Editing a nanobody against a PTS EIIA domain

The surface this nanobody covered was a small hydrophobic patch, built from a proline, a valine and a pair of methionines, with acidic side chains and exposed loop backbone around it. It belongs to a PTS EIIA type-1 domain-containing protein from Enterococcaceae.

Target sequence: MFSLFKKKKAALHSPTTGTLIPLSKVSDPVFAEGMMGPGVAIEPSIAEIYSPVEGTITTVFPTKHAIGIKSKNGKEILLHIGIDTVELNGEGFDIQVKEGDKVSPDTLLVRVDHSLLKAKGKASTLMVLFPEEKDLPSVQERSVSAKEEIFSLD

Starting nanobody: EVQLVESGGGVVQPGGSLRLSCAASGFTEGNHLMSWVRQAPGKGPEWVSVINWSRGDGYYADSVKGRFTISRDNSKNTLYLQMNSLRPEDTALYYCAKDVESINKGKFGISSQGTLVTVSS

The predicted pose of the binder on its target:
């Protein structure tokens, strides 16, 4: 019975290992000023990116730099990988999922070649964005591990 | 395929108003940005305004804040720019664009052809 109640709670999990920072600290105003919605950012230290939520993949962008997810509790999430990485036209992104796939925080979505991004002059900053939301809990800069719960979405 | 067609340009006196429209075809998803960009004669592109399509929140360049209002009508798939208190320096080719990657670097996605706005006596 307790495990059933725990399955009803929605939470945001870190999609990768690295440094969690407030979205307002990202250098590009499209993200930092909330034009794409509120969210968080992670400076990654590993190649693997997992789903931040339980949900369903709604979109894998043709350029592979971004993935759309609909959470189980109905929230739209945009996972944006790097800054200006649309210009790479899919290079450096090893996508592991397709539209319609059910995902959880244990599901690997993509492996990122961070050395390639660096060689092309692109930041690897990962943004987890909620385009339809007005606000989210504040975060402080800290280390996070992949799959670690960051905050509740309820 | 997304296509963008703008209208509403013309000649107006200083202090006047114009309303630009940008009709989108090819269905617009709910998690993108739409923008107005202008290019004055002999200048590079200048970002004017951006709207989050899902929420309807507008963002503006400092040069137009308080004078211009961006909006949209989801039922008509149409983006608008209400331009009030127009000045000669607002004279430019205005076009709409879908998806903004970086406003500081002028990175806009699919764009329309443009409509000329001339502010002159």
């Amino acid at each position: 019975m307790f495990s059933l109640f725990k399955k009803k709670k929605a939470a945001l999990h870190s999609p990768t290992t690295g440094t969690l920072i407030p979205l307002s600290k990202v250098s590009d105003p499209v993200f930092a000023e909330g034009m794409m919605g509120p969210g968080v950012a992670i400076e990654p230290s590993i190649a693997e990116i997992y789903s931040p939520v339980e949900g369903t993949i709604t979109t894998v962008f043709p350029t592979k730099h971004a993935i759309g997810i609909k959470s189980k509790n109905g929230k739209e999430i945009l996972l944006h990988i790097g800054i200006d990485t649309v210009e790479l036209n899919g290079e450096g992104f090893d996508i592991q999922v397709k539209e319609g796939d059910k995902v959880s925080p244990d599901t690997l979505l993509v492996r990122v070649d961070h050395s390639l991004l660096k060689a092309k002059g692109k930041a690897s900053t990962l943004m987890v964005l909620f385009p339809e939301e007005k606000d989210l809990p504040s975060v402080q800069e800290r280390s996070v591990s992949a799959k670690e719960e960051i905050f509740s979405l309820d | 395929e997304v296509q963008l067609v703008e209208s509403g340009g013309g000649v107006v006196q200083p202090g006047g108003s114009l309303r630009l429209s940008c009709a989108a075809s090819g269905f617009t998803e709910g998690n993108h940005l739409m923008s107005w960009v202008r290019q004055a004669p002999g200048k590079g592109p200048e970002w004017v305004s951006v709207i989050n399509w899902s929420r309807g929140d507008g963002y503006y360049a400092d040069s137009v804040k308080g004078r211009f209002t961006i909006s949209r009508d989801n039922s008509k798939n149409t983006l608008y720019l209400q331009m009030n208190s127009l000045r000669p320096e607002d004279t430019a080719l205005y076009y709409c664009a879908k998806d903004v990657e970086s406003i500081n670097k002028g990175k806009f996605g699919i764009s329309s052809q443009g409509t000329l706005v001339t502010v002159s006596s």

All structures and binding outcomes here were computed, and none was checked by experiment. Residues are numbered sequentially along each chain, not by an antibody scheme. Each round edited the best nanobody so far, called the working design, and was compared with it.

Round 1 combined R55L in CDR2 with E101Y in CDR3. R55 had hydrogen-bonded to the backbone of target G34 and P131 beside the like-charged K134, while E101 bonded to target H80 and touched V86. Computed binding stayed about level, so the start remained the working design. L55 lay against target E132 and E133 and Y101 against V86, but the links to D28, P29 and E87 disappeared. Relief from repulsion may have offset the lost bonds.

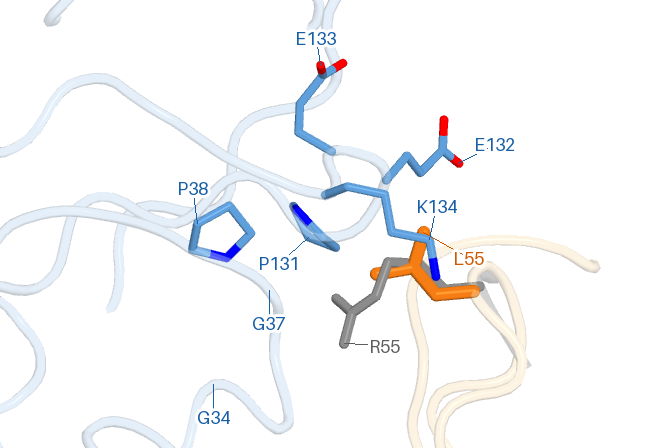
R55L near target G34 and P131 to K134, with the old side chain gray, the new one orange and target residues blue. These views use one predicted model apiece and draw its polar contacts as dashes; only those that persist from model to model count as bonds in the text.

Round 2 made K107R in CDR3, where the lysine formed a salt bridge with target E87. The edit was expected to reduce affinity. The variant could not be placed reliably on the target, which suggests that positive charge alone was not enough and that arginine's broader tip fitted less well.

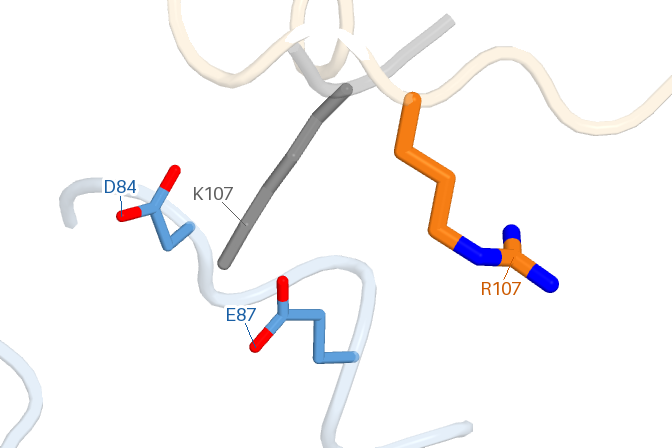
K107R laid onto the earlier pose, beside target D84 and E87.

Round 3 paired Y59F, at the edge of CDR2, with I103L in CDR3. Y59 had hydrogen-bonded to the backbone of target G34 and rested on M35, and I103 touched target V30 and M35. Computed binding went up, and both edits entered the working design. F59 lay against target G34 and M35, while L103 also reached P29. Closer nonpolar packing may have helped, though this round could not separate the edits.

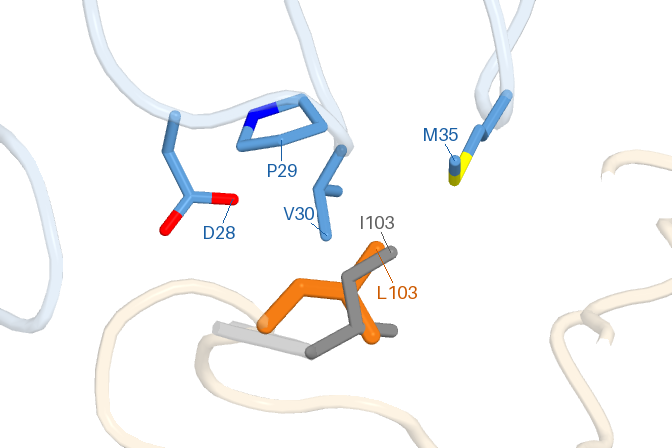
I103L among target D28, P29, V30 and M35.

Round 4 tried L103A, shortening the leucine that covered target P29, V30 and M35. Computed binding fell sharply, and no dependable binding mode emerged. Alanine's lone methyl group was probably too small to cover this hydrophobic patch.

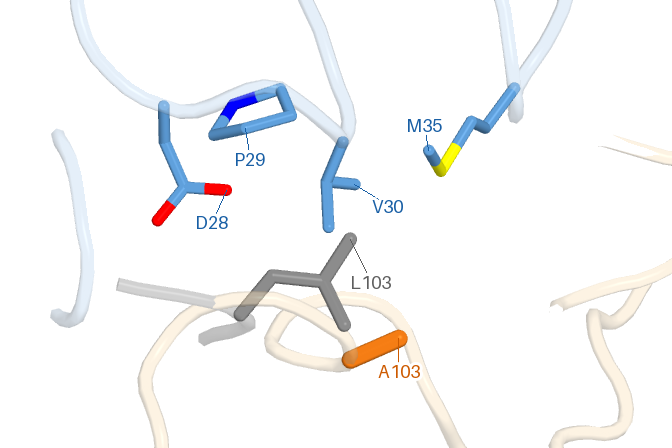
L103A laid onto the earlier pose, with target D28, P29, V30 and M35.

Round 5 joined N31D in CDR1 to L103I. N31 had touched target M36, and L103 sat on P29, V30 and M35. The pair was expected to reduce affinity greatly, and the geometry of the complex became uncertain. A new negative charge beside a methionine could be costly to bury, but neither edit was tested alone.

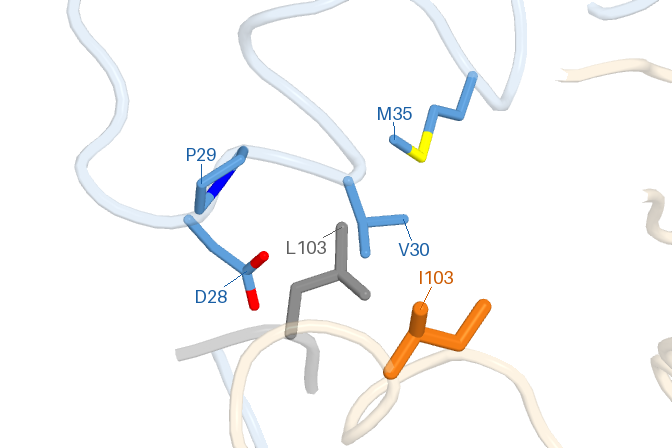
L103I beside target D28, P29, V30 and M35.

Round 6 made L33H in CDR1 together with F59S. L33 had leaned on target M35 and M36, and F59 on G34 and M35. Computed binding dropped steeply, leaving no trustworthy placement. Both edits put polar groups where nonpolar ones had met the methionines, so either or both could have been responsible.

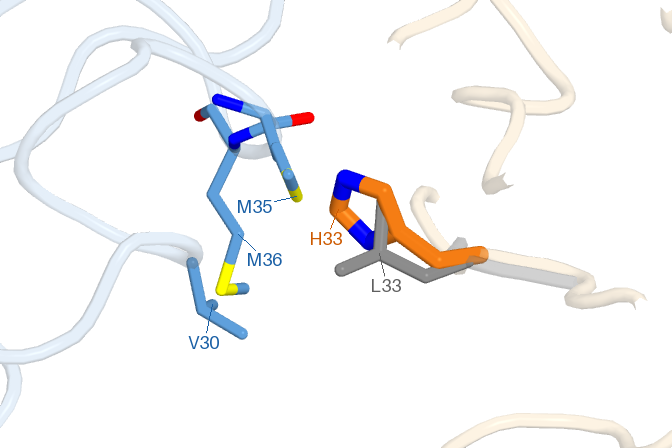
L33H laid onto the earlier pose, near target V30, M35 and M36.

Round 7 combined L103I with K107R. L103 covered target P29, V30 and M35, and K107 by now formed salt bridges with target D84 and E87. Computed binding went down, and the nanobody's position was unresolved. The result resembled round 2, making arginine the likelier cause.

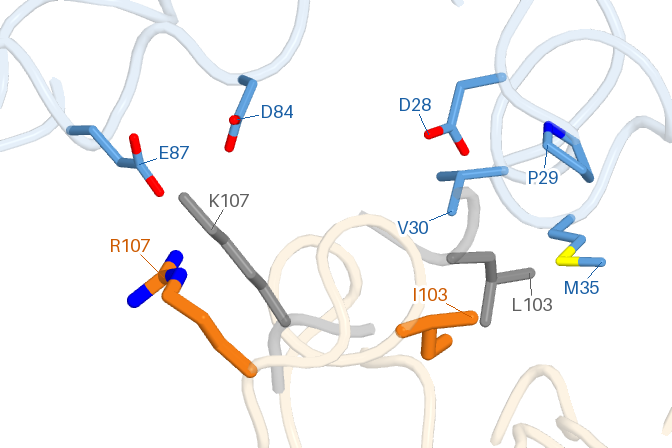
L103I and K107R laid onto the earlier pose, with target P29, V30, M35, D84 and E87.

Round 8 put two serines into CDR3, E101S and N104S. E101 had only grazed target D84 and V86, whereas N104 hydrogen-bonded to the backbone of target S27 and touched D28. These edits were expected to reduce affinity by a wide margin. There was no reliable structure to inspect, but serine may have been too short to reach one or both sets of partners.

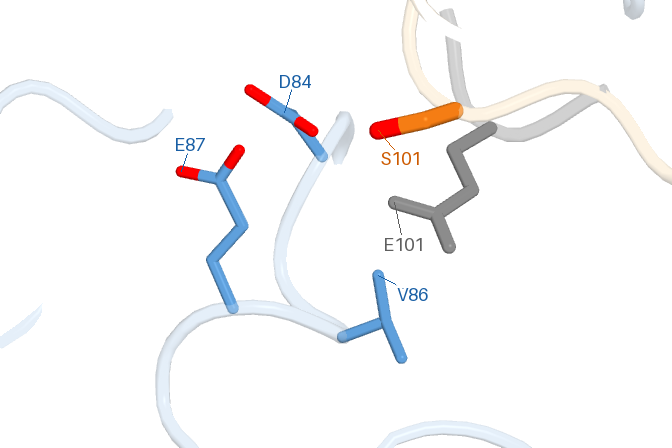
E101S laid onto the earlier pose, near target D84, V86 and E87.

Round 9 stayed in CDR3 with S102M and N104Y. S102 had hydrogen-bonded to target D28, and N104 to the backbone of S27. Computed binding went far down, with no convincing arrangement of the two proteins. Bulky replacements plausibly crowded this target loop and broke its polar contacts.

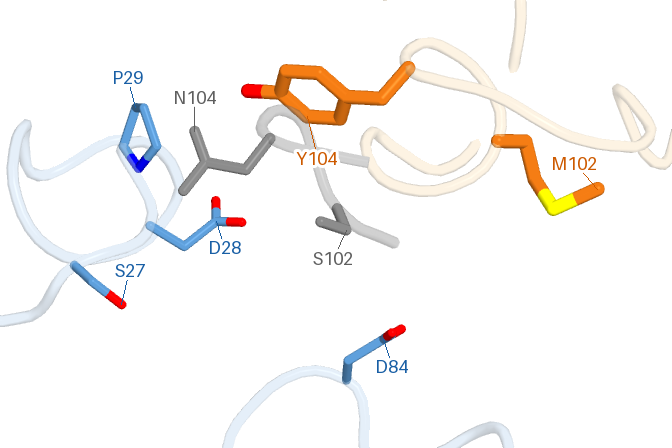
S102M and N104Y laid onto the earlier pose, with target S27, D28, P29 and D84.

Round 10 paired E29I in CDR1 with L103I. Binder E29 had no lasting contact with the target, while L103 lay on target P29, V30 and M35. The combination was expected to enhance affinity greatly and became the working design.

I103 kept that packing and added a hydrogen bond from its backbone to target D28. Binder W53 settled against target M36 and P131, and binder S54 against P131, although R55 and K105 of the binder lost polar contacts. I29 made no steady contact either, so any effect was presumably indirect, through loop shape or reduced negative charge near an acidic target. The credit stayed with the pair, but the result suggested that isoleucine at 103 had not been the main problem in rounds 5 and 7.

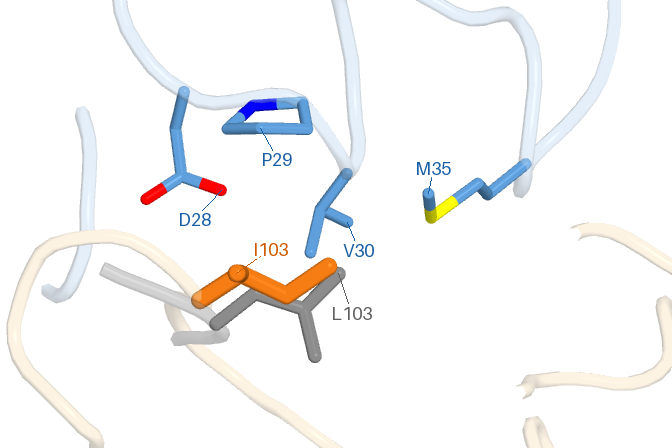
L103I against target D28, P29, V30 and M35.

Round 11 made R55N and S102H. R55 had rested against target E132 and K134, and S102 still bonded to D28. Computed binding fell a long way, and the complex had no well-defined geometry. Since replacing R55 had been tolerated in round 1, the histidine was the stronger suspect, though asparagine may also have contributed.

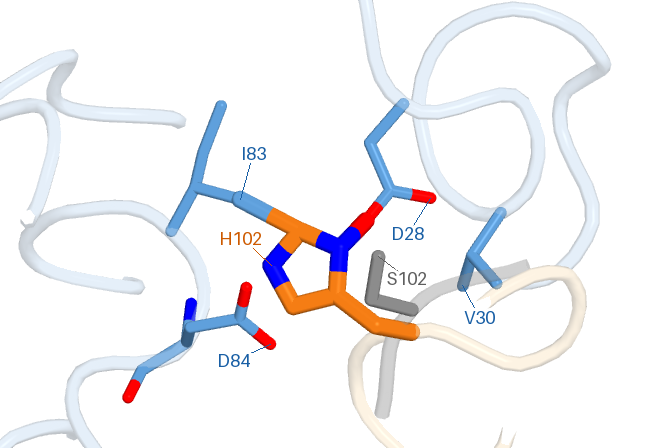
S102H near target D28, V30, I83 and D84.

Round 12 tested F59Y alone, on the ring that lay against target G34 and M35. This single hydroxyl was expected to reduce affinity severely. Y59 regained its hydrogen bond to the G34 backbone and still touched M35, so the contacts did not explain the loss. Stripping water from the hydroxyl may have cost more than the bond returned. The result also pointed to Y59F as the likely source of the gain in round 3.

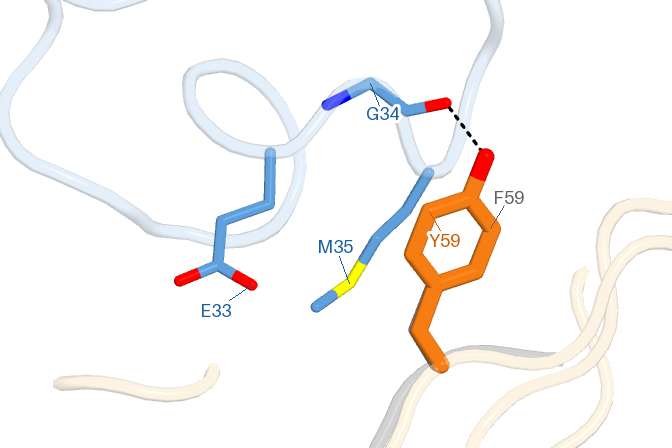
F59Y beside target E33, G34 and M35.

Round 13 reversed a charge with E101R. The glutamate had touched target V86 while sitting near the similarly charged D84 and E87. Computed binding went down sharply, and no credible placement was found. Simple charge matching would have suggested the opposite, so perhaps the long arginine could not be accommodated, or glutamate helped shape the loop.

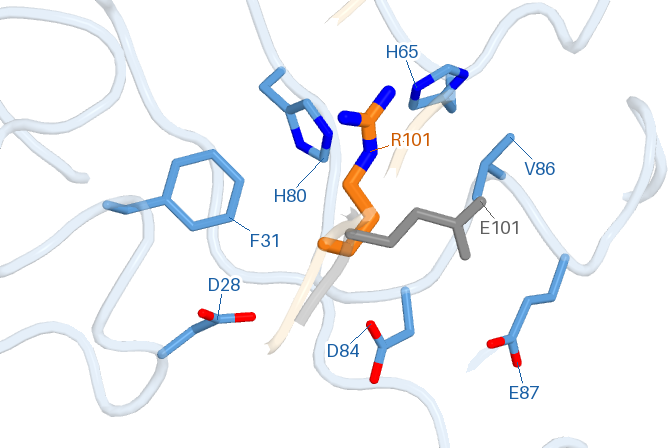
E101R among target H65, H80, D84, V86 and E87.

Round 14 made S102Y alone, replacing the serine that bonded to target D28. A large fall in computed binding followed, and the interface could not be modelled with confidence. Every variant with a larger residue here had now fared badly, consistent with a tight space suited to a small hydrogen-bond donor.

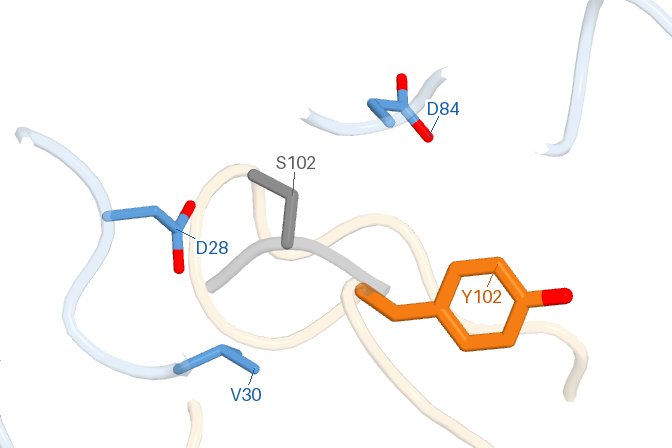
S102Y laid onto the earlier pose, near target D28, V30 and D84.

Round 15 turned to CDR2 with S54A, where the serine touched target P131. The edit was expected to enhance affinity and was carried into the working design. A54 contacted both P131 and E132. The serine had shown no hydrogen bond to the target, so a plain methyl group probably suited the proline ring better.

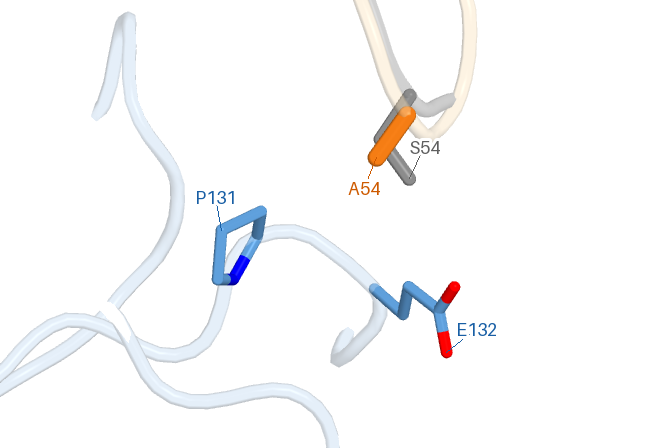
S54A beside target P131 and E132.

Round 16 combined A54V with E101K. A54 had sat on target P131 and E132, and E101 on V86 near D84. Computed binding dropped heavily. Both new side chains kept those packing partners and binder K105 gained a salt bridge with target D84, but binder W53 lost touch with target L78, as did R55 with E132. Valine may have nudged CDR2 outward, or lysine may have shared the difficulty arginine had at 101.

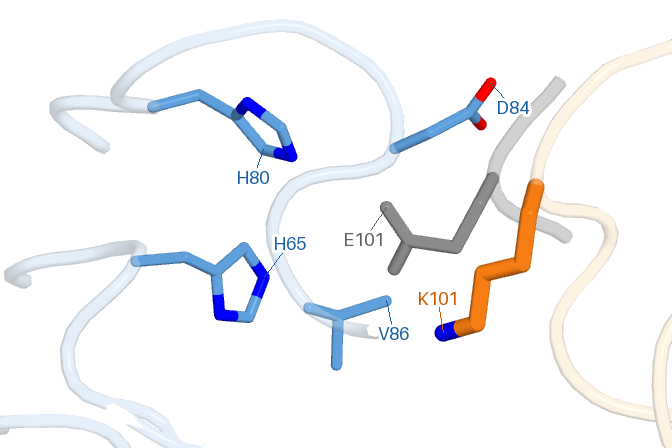
E101K near target H65, H80, D84 and V86.

The best design overall was that of round 15. It differed from the start by E29I, S54A and Y59F, position 103 having returned to isoleucine. Its computed binding was far above the start's, and its interface was predicted with confidence.

Final nanobody: EVQLVESGGGVVQPGGSLRLSCAASGFTIGNHLMSWVRQAPGKGPEWVSVINWARGDGFYADSVKGRFTISRDNSKNTLYLQMNSLRPEDTALYYCAKDVESINKGKFGISSQGTLVTVSS

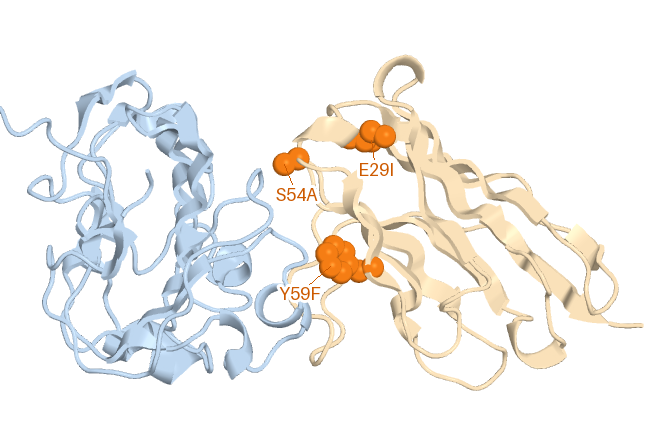
The final complex, with the target pale blue, the binder pale orange and the side chains that differ from the start as orange spheres.

The predictions favored a binder that surrounds target M35 and its hydrophobic neighbors with nonpolar side chains: L33, W47, V50, W53, phenylalanine at 59, and isoleucine or leucine at 103. Alanine at binder 54 suited target P131, and isoleucine at binder 29 accompanied a large predicted gain without steady contact. Around that core, the preferred polar links ran from binder N52 to the target M35 backbone, from S102 and N104 to the target's S27 and D28, and from lysine at 107 to target E87.

The predictions disfavored alanine at 103, bulk at 102, tyrosine at 59, arginine at 107 and polar replacements facing the methionines. They also favored keeping glutamate at 101 over a positive residue, despite its acidic neighbors on the target.